User: The target is a eukaryotic GroES protein, a co-chaperonin that assists protein folding.

Target sequence: MAQLMSVARRLKPLLDRVLVEKAVTPTVSAGGILLPETTTKVNSGVVVATGPGSKTKDGTLIPCDVKNGDTVLLPEYGGTPVKLEGHEGKEFLLYRNDDILGVLED

Starting nanobody: EVQLVESGGGLVQPGGSLTLSCAASGFTFRVYIMAWYRQAPGKKRELVAGVDLDDNTEYMDSVKGRFTISRDNAKNSVYLQMNSLRAEDTAVYYCAAIALSSDDPAYWGQGTLVTVSS

This is the structural model for those sequences.
């Protein structure tokens, strides 16, 4: 049995919740000039952790549709912000599985 | 197919240095905690060093100040710089990848042998 690191804060999402690291949209150029961004750009992110899934009325487990490492398309709004100690420069959001719009594949 | 491939092990004298490398493929490297474990003959496998998603590091007490873990997400690689090696550092060293939501490593390498002997 391997020991786990204590330095990384763990988050184990419950039910069908999915922790996503949101992609950073640049607002400043390399020269420090503010960049206009289109208002139609859709949110995306990378799945960092998934819960075990939801249960049906019968108690059958329905796992999440996504897995760690997937690049996912997110709704423009929603998601519960999560701050993980030691990871303050990253934007994490919790979504329910059904709220994720899709998985971007190669 | 997920692969973690260690390299850089070998025979070195006490007080010497080695750099271990681990090349990863088949998964999204940057969202995993990466770690080095070691196992000496007849002993349990132990955590040596780890590095998380934001380059925060952790070391076992006996290697602090001597070993340095680092990662390069562009090359999907993790490294262990081992300085001031001692006989007790002799072991097979394993690269491991740990999901943020998991209590156990998801992926293990095959290991690379480090022998510290005069």
């Amino acid at each position: 049995m391997a020991q786990l690191m204590s330095v990384a804060r763990r988050l184990k999402p419950l039910l069908d919740r999915v922790l996503v690291e949101k992609a950073v949209t640049p607002t400043v150029s390399a020269g420090g000039i503010l960049l206009p961004e289109t208002t139609t750009k859709v949110n995306s992110g990378v799945v960092v952790a998934t819960g075990p899934g939801s249960k049906t009325k019968d108690g059958t487990l329905i796992p999440c549709d996504v897995k760690n490492g997937d690049t996912v398309l997110l709704p423009e709004y929603g998601g519960t912000p999560v701050k993980l100690e030691g990871h303050e420069g990253k934007e994490f959001l919790l979504y329910r599985n059904d709220d994720i719009l899709g998985v971007l594949e190669d | 197919e997920v692969q973690l491939v260690e390299s850089g092990g070998g025979l070195v004298q006490p007080g010497g240095s080695l750099t271990l490398s681990c090349a990863a493929s088949g998964f999204t490297f940057r969202v995993y905690i990466m770690a080095w474990y070691r196992q000496a003959p007849g002993k349990k496998r132990e955590l040596v060093a780890g590095v998380d998603l934001d380059d925060n590091t952790e070391y076992m007490d006996s290697v602090k100040g001597r070993f340095t873990i680092s990662r390069d997400n562009a090359k999907n690689s993790v490294y262990l710089q081992m300085n001031s090696l001692r006989a007790e550092d002799t072991a097979v060293y394993y690269c491991a990848a740990i999901a943020l939501s998991s209590d156990d490593p998801a992926y293990w390498g095959q290991g690379t042998l480090v022998t510290v002997s005069s």

Where does the nanobody sit?

Reply: It covers the target's N-terminal stretch and nearby strands and loops, including target Val48, Asn68 and His87. All structures and outcomes here are computed predictions, judged at the interface, rather than measurements. Numbering runs sequentially along each chain, without an antibody scheme.

User: The first trial puts asparagine in place of Ser102, a binder CDR3 residue that grazes target Arg10. What happens?

Reply: Predicted affinity is about the same. Asn102 finds no lasting contact, and the starting design stays.

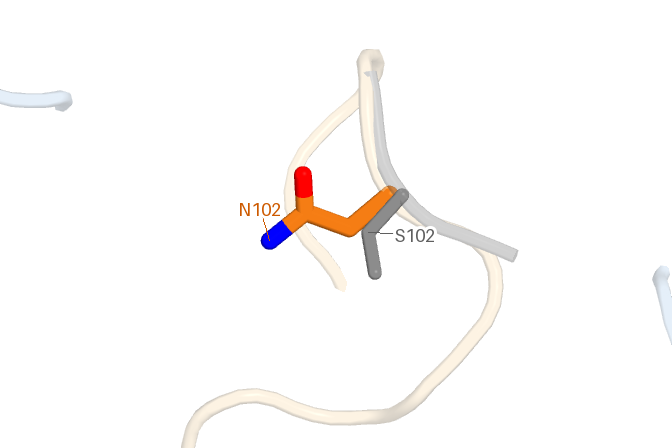
Asparagine (orange) in place of Ser102 (gray), with no target residue, blue in other close-ups, near enough to draw. Dashes in these pictures mark polar contacts in a single prediction; the discussion ignores those that don't recur across predictions.

User: What about leucine in place of Gly50 and aspartate in place of Asn56, both in CDR2? The glycine brushes target Met5, and the asparagine hydrogen-bonds to the backbone of target Gly86.

Reply: Predicted binding is weaker, and the binder cannot be placed reliably. Leucine may crowd the interface, or aspartate may lose the bond because it lacks asparagine's donor group. The trial cannot separate the two.

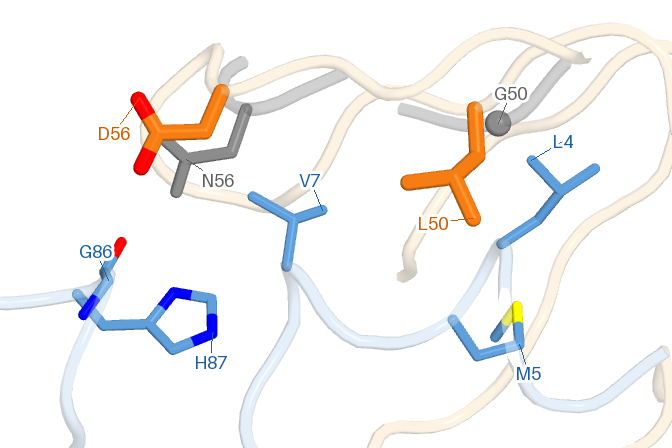
Leucine in place of Gly50 and aspartate in place of Asn56, near target Met5 and Gly86.

User: In CDR1, Arg30 forms a salt bridge with target Glu21 but lies near the like charge of target Lys90. How does lysine in place of Arg30 fare?

Reply: It is level by the score and is not kept. Lys30 holds no steady contact, which suggests that the bridge brings little net benefit.

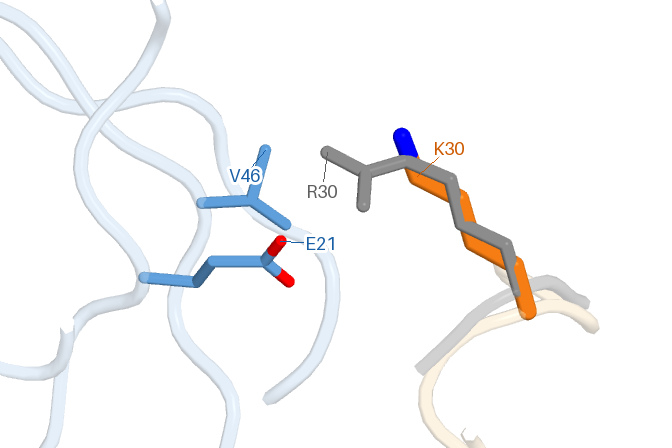
Lysine in place of Arg30, near target Glu21 and Val46.

User: And proline in place of Leu100, which rests against target Val48 from CDR3?

Reply: Predicted affinity is lower, with no dependable pose. Proline probably shortens the hydrophobic reach and restricts the loop's backbone.

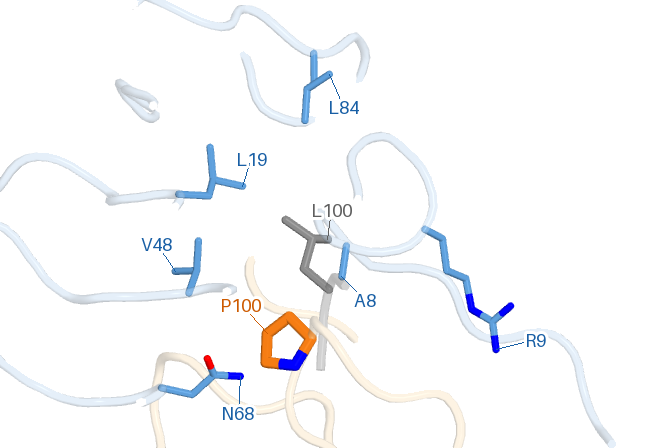
Proline in place of Leu100, near target Leu19, Val48 and Leu84.

User: Next door, Ser101 lies against target Ala49. What does arginine in place of Ser101 do?

Reply: It is inferior to the starting design by the score. Its placement is uncertain, but a long positive side chain may be repelled by nearby target Lys12.

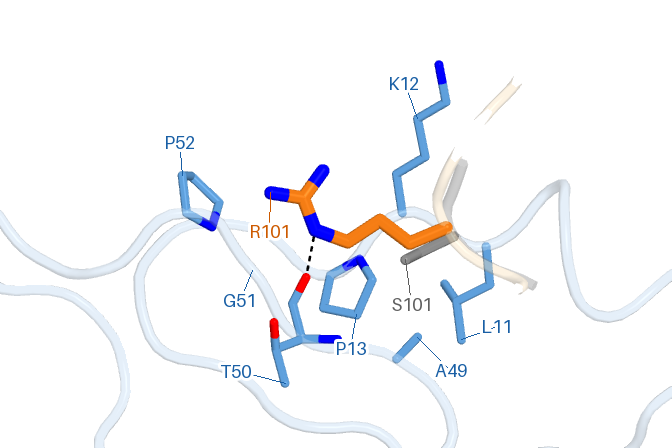
Arginine in place of Ser101, near target Lys12 and Ala49.

User: Asp54 in CDR2 touches and hydrogen-bonds to target His87, and forms a salt bridge with target Lys90. What about serine in place of Asp54?

Reply: Predicted binding is far stronger, making this the best design so far. Ser54 keeps both His87 interactions without the salt bridge, and binder Leu100 gains contact with target Arg10. A small neutral hydroxyl may supply the hydrogen bond without the cost of stripping water from a carboxylate.

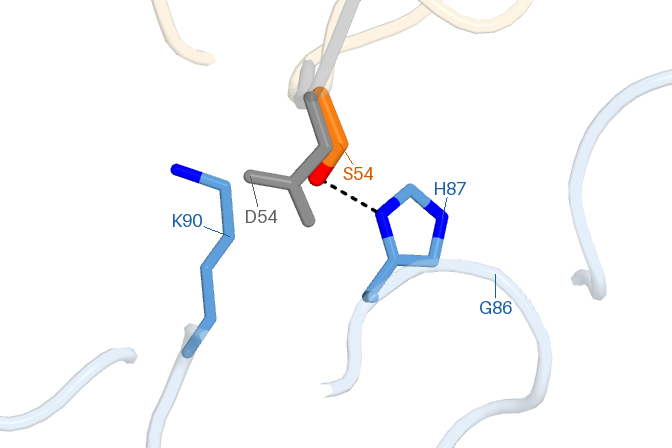
Serine in place of Asp54, near target His87 and Lys90.

User: With Ser54 carried forward, what about serine in place of Asn56? The asparagine now touches target Val7 and still bonds to the backbone of target Gly86.

Reply: Predicted affinity is much lower. No reliable pose emerges, though serine may simply be too short to reach that backbone.

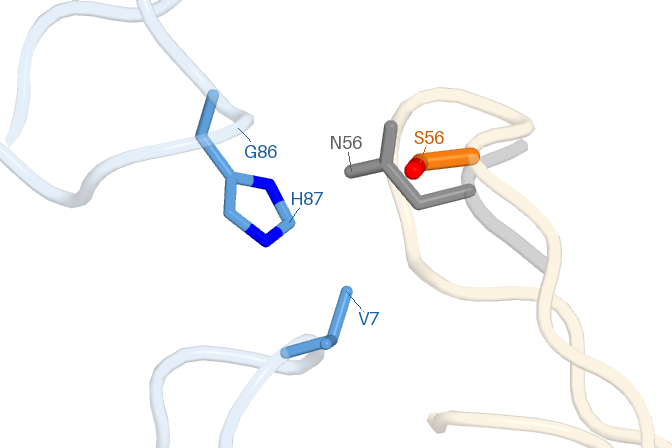
Serine in place of Asn56, near target Val7 and Gly86.

User: How does glutamate in place of Ser101 fare? The serine currently lies against target Lys12.

Reply: It is superior by the score and joins Ser54 in the best design so far. Glu101 contacts target Lys12 and Ala49 and hydrogen-bonds to target Thr50 and Asn68. Binder Asn56 also gains target Ala8, and binder Leu100 gains target Ala49. Glutamate's reach and negative charge seem to suit this polar patch beside a lysine.

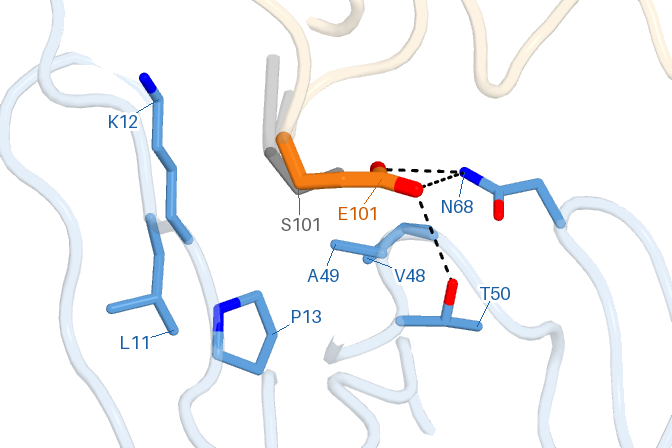
Glutamate in place of Ser101, near target Lys12, Thr50 and Asn68.

User: Next come glycine in place of Arg30 and tyrosine in place of Asp52. The arginine pairs with target Glu21, while the CDR2 aspartate skims target Met5, Ala8 and His87. What follows?

Reply: Predicted binding is far weaker, and the arrangement of the complex is uncertain. The ring may not fit, or glycine may loosen CDR1, but neither mutation can be blamed alone.

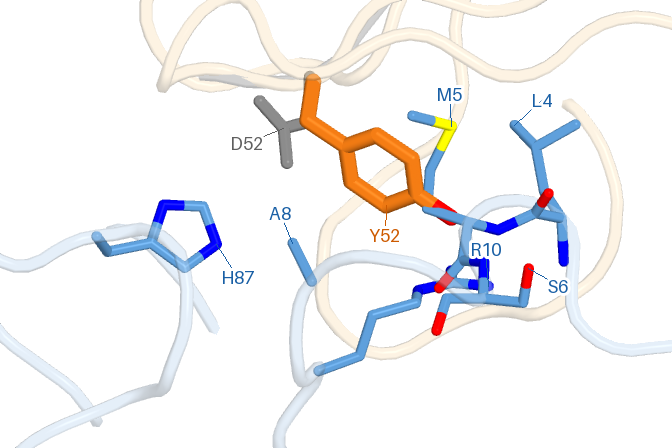
Tyrosine in place of Asp52, laid onto the earlier design's pose, near target Met5, Ala8 and His87.

User: What about isoleucine in place of Leu53, a CDR2 residue in faint contact with target Val48, His87 and Lys90?

Reply: Predicted affinity hardly moves, so leucine stays. Ile53 settles against target His87, Lys90 and Phe92, and binder Tyr37 reaches target Met1, but binder Leu100 loses its packing against target Arg10. These changes may cancel.

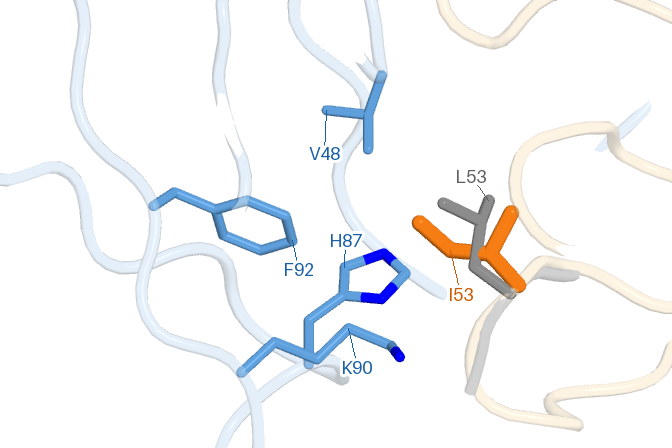
Isoleucine in place of Leu53, near target His87, Lys90 and Phe92.

User: And methionine in place of Thr57, which grazes target Val7 from CDR2?

Reply: The two designs are comparable by the score, and threonine stays. Met57 only brushes target Met5 and Val7, and new packing of binder Leu53 against target His87 and Lys90 brings no evident benefit.

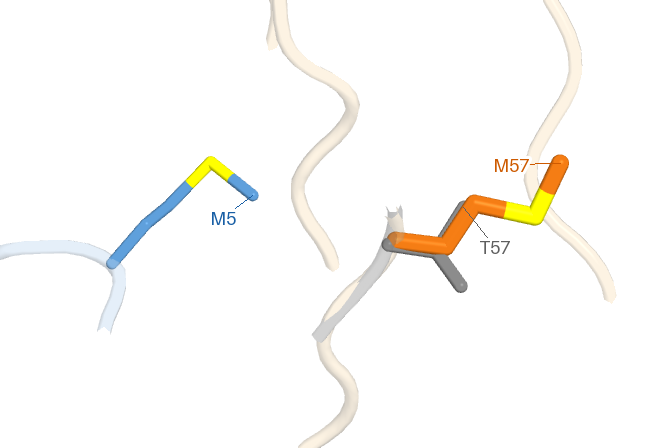
Methionine in place of Thr57, near target Met5.

User: Binder Leu100 now touches target Arg10 and Ala49, and its backbone hydrogen-bonds to that arginine. What does tyrosine in place of Leu100 do?

Reply: Predicted binding is essentially unchanged, so it is not adopted. Tyr100 adds contacts with target Leu11, Leu19 and Val48 and bonds to the backbone of target Arg9 and Leu11. Target Arg10 gains a salt bridge with binder Asp103 but loses its contacts with binder Ile33 and Ala99. Those losses, or the cost of burying a hydroxyl, may offset the gains.

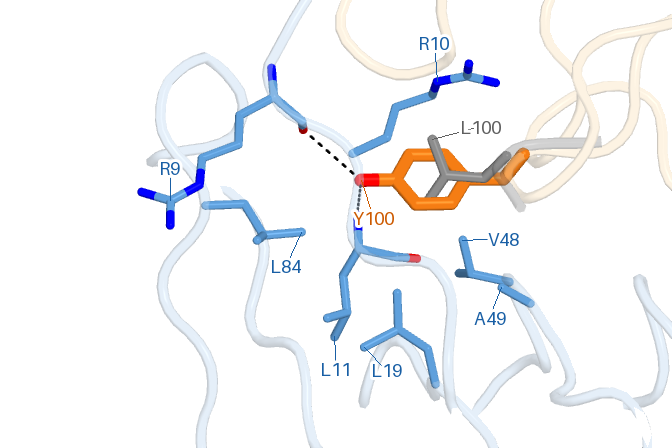
Tyrosine in place of Leu100, near target Arg9, Leu11 and Leu19.

User: What about aspartate in place of Glu101, which touches target Lys12 and Ala49 and bonds to target Thr50 and Asn68?

Reply: Predicted affinity is lower. Asp101 keeps both hydrogen-bond partners but no longer lies against Lys12, and binder Leu100 loses target Ala49. With the charge unchanged, glutamate's extra length appears to matter.

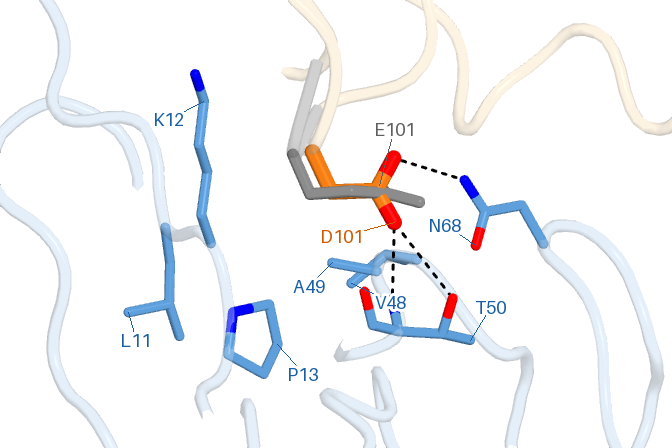
Aspartate in place of Glu101, near target Lys12, Thr50 and Asn68.

User: Returning to the light contact with target Val7, how does alanine in place of Thr57 fare?

Reply: It roughly ties by the score and is not kept. Ala57 still skims Val7, while binder Ile33 loses target Met5. Both longer and shorter side chains are tolerated, so this position seems peripheral.

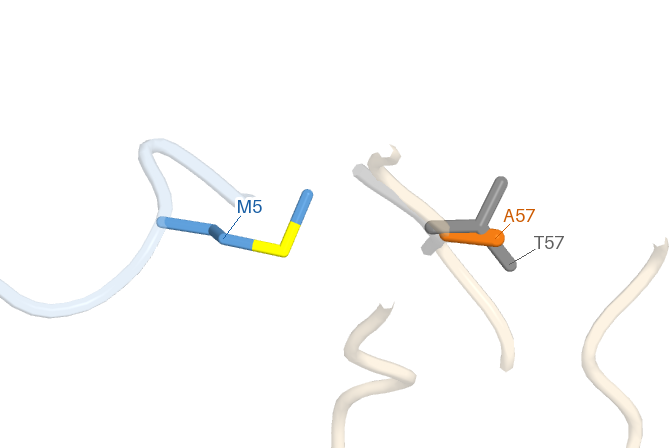
Alanine in place of Thr57, near target Met5.

User: And arginine in place of Ser102, whose backbone now hydrogen-bonds to target Arg10?

Reply: Predicted affinity holds steady, and serine stays. Arg102 makes the same backbone bond, which probably explains why the side chain matters little.

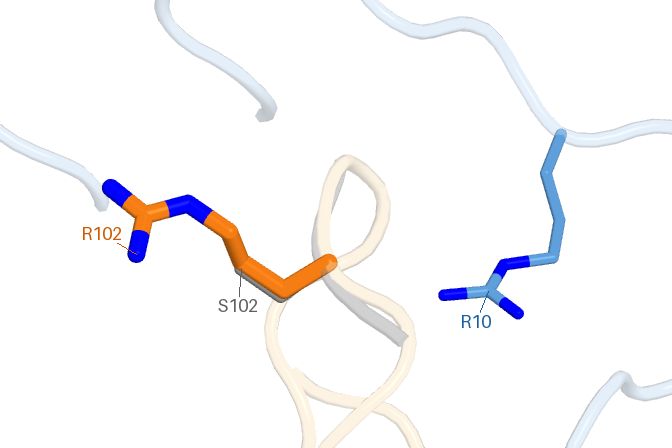
Arginine in place of Ser102, near target Arg10.

User: The backbone of Ala99 in CDR3 also bonds to target Arg10. What happens with tyrosine in place of Ala99?

Reply: The variant is far inferior by the score. Tyr99 keeps that bond and touches target Asn68, but binder Tyr32 loses Asn68 and binder Leu100 loses target Ala49. The ring appears to displace its neighbours.

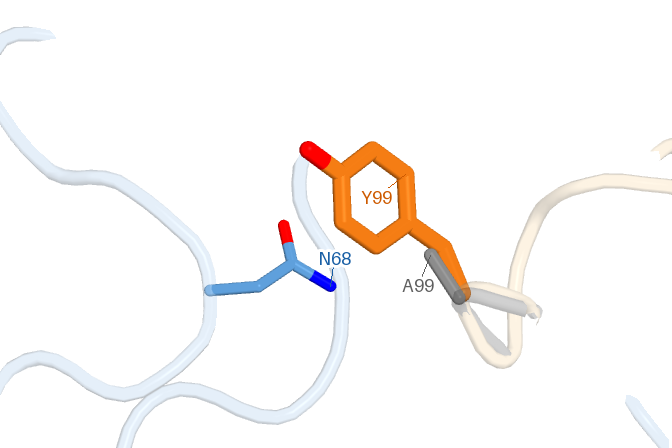
Tyrosine in place of Ala99, near target Asn68.

User: What about glycine in place of Glu58 with phenylalanine in place of Leu100? The CDR2 glutamate touches target Met5 and hydrogen-bonds to target Ser6, while the leucine lies against target Arg10 and Ala49.

Reply: Predicted binding is stronger, and both mutations enter the best design so far. Phe100 keeps leucine's contacts and adds target Leu11, Leu19, Val48, Leu84 and His87, whereas Gly58 only grazes target Leu4 and Met5. Binder Leu53 gains target His87 and Lys90, and binder Asp103 pairs with target Arg10, although binder Ile33 and Ala99 lose contacts. The ring plausibly fills a hydrophobic pocket with no hydroxyl to bury, but neither mutation is tested alone, so the credit cannot be assigned.

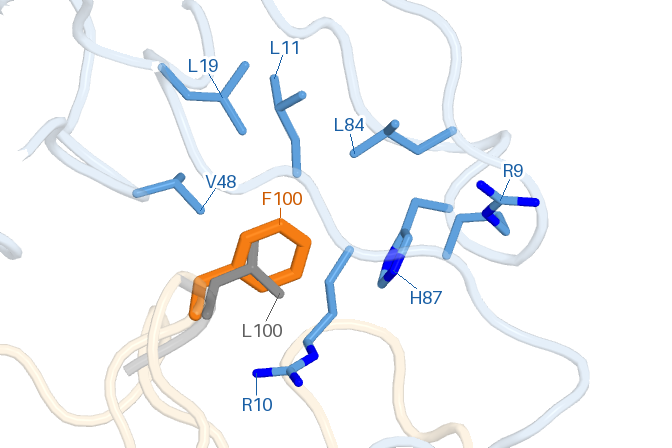
Phenylalanine in place of Leu100, near target Leu11, Leu19, Val48 and Leu84.

User: On that design, what does isoleucine in place of Ser54 do? The serine touches and hydrogen-bonds to target His87.

Reply: Predicted affinity is far lower. Ile54 touches target Gly86 and His87, but its side chain cannot hydrogen-bond. Binder Asn56 loses its bond to Gly86, and binder Leu53 loses target His87 and Lys90, suggesting that the branched bulk pushes CDR2 out of position.

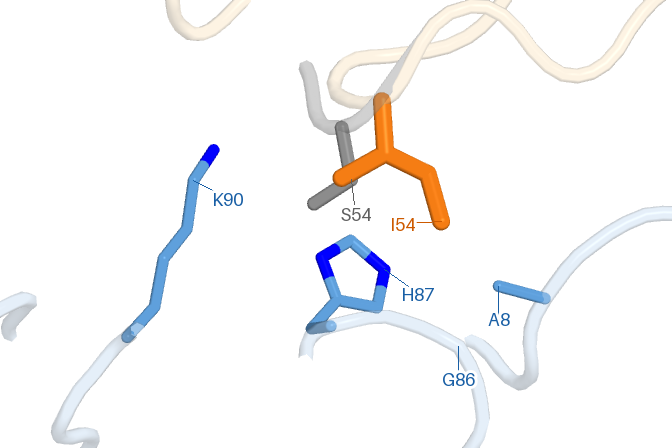
Isoleucine in place of Ser54, near target Gly86 and His87.

User: And tyrosine in place of Glu101, which still touches target Lys12 and Ala49 and bonds to target Thr50 and Asn68?

Reply: This gives weaker predicted binding. Tyr101 lies against target Leu11 and Lys12 without those hydrogen bonds. Binder Val31 gains target Val46, but binder Tyr32 loses target Asn68 and binder Phe100 loses target Leu11 and Ala49. The ring seems both to miss the polar partners and to disturb nearby packing.

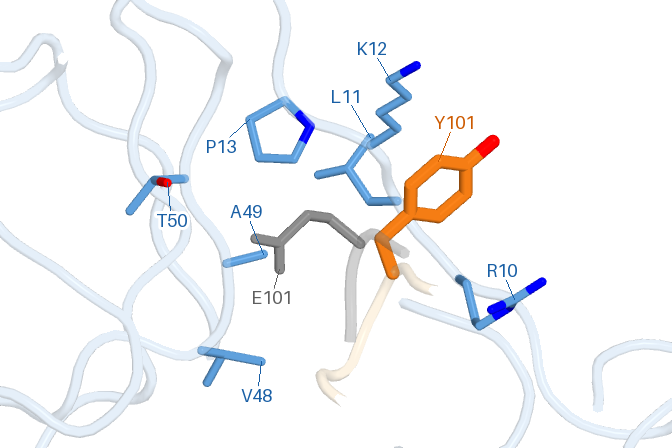
Tyrosine in place of Glu101, near target Leu11, Lys12 and Thr50.

User: Which design is best overall?

Reply: It has serine in place of Asp54, glycine in place of Glu58, phenylalanine in place of Leu100 and glutamate in place of Ser101. Its predicted affinity is far higher than the starting design's, and its interface is modelled with confidence.

Final sequence: EVQLVESGGGLVQPGGSLTLSCAASGFTFRVYIMAWYRQAPGKKRELVAGVDLSDNTGYMDSVKGRFTISRDNAKNSVYLQMNSLRAEDTAVYYCAAIAFESDDPAYWGQGTLVTVSS

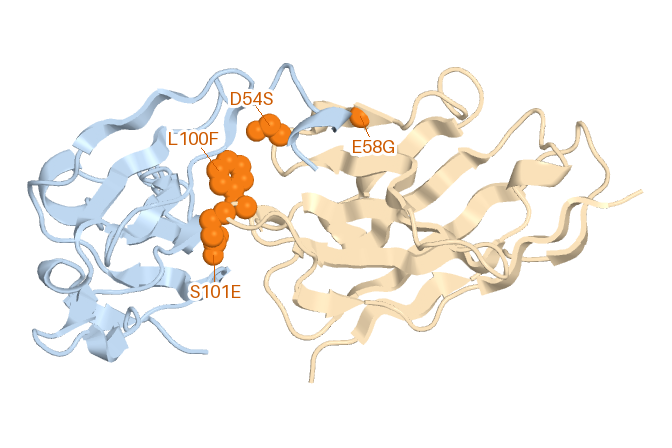
The final complex, with the target pale blue, the binder pale orange and side chains that differ from the start as orange spheres.

User: What does this target want from a binder?

Reply: In CDR3, the predictions favor a large hydrophobic side chain at 100, facing target Leu11, Leu19, Val48 and Leu84, though phenylalanine's advantage is seen only together with Gly58. At 101 they favor glutamate, which reaches target Lys12 while bonding to target Thr50 and Asn68. Binder Asp103 pairs with target Arg10 and Lys12, and binder Thr28 and Tyr32 meet target Gly69 and Asn68, but no trial varies them.

In CDR2, they favor a small neutral hydrogen-bonding residue at 54 for target His87, and asparagine at 56 for the backbone of target Gly86. Binder positions 53, 57 and 102 tolerate the mutations tried, as does 30 with lysine.

They disfavor a bulky side chain at 54 or 99, serine at 56, proline at 100, and arginine, aspartate or tyrosine at 101. Added bulk at 50 or 52 is also suspect, though that evidence comes only from paired mutations.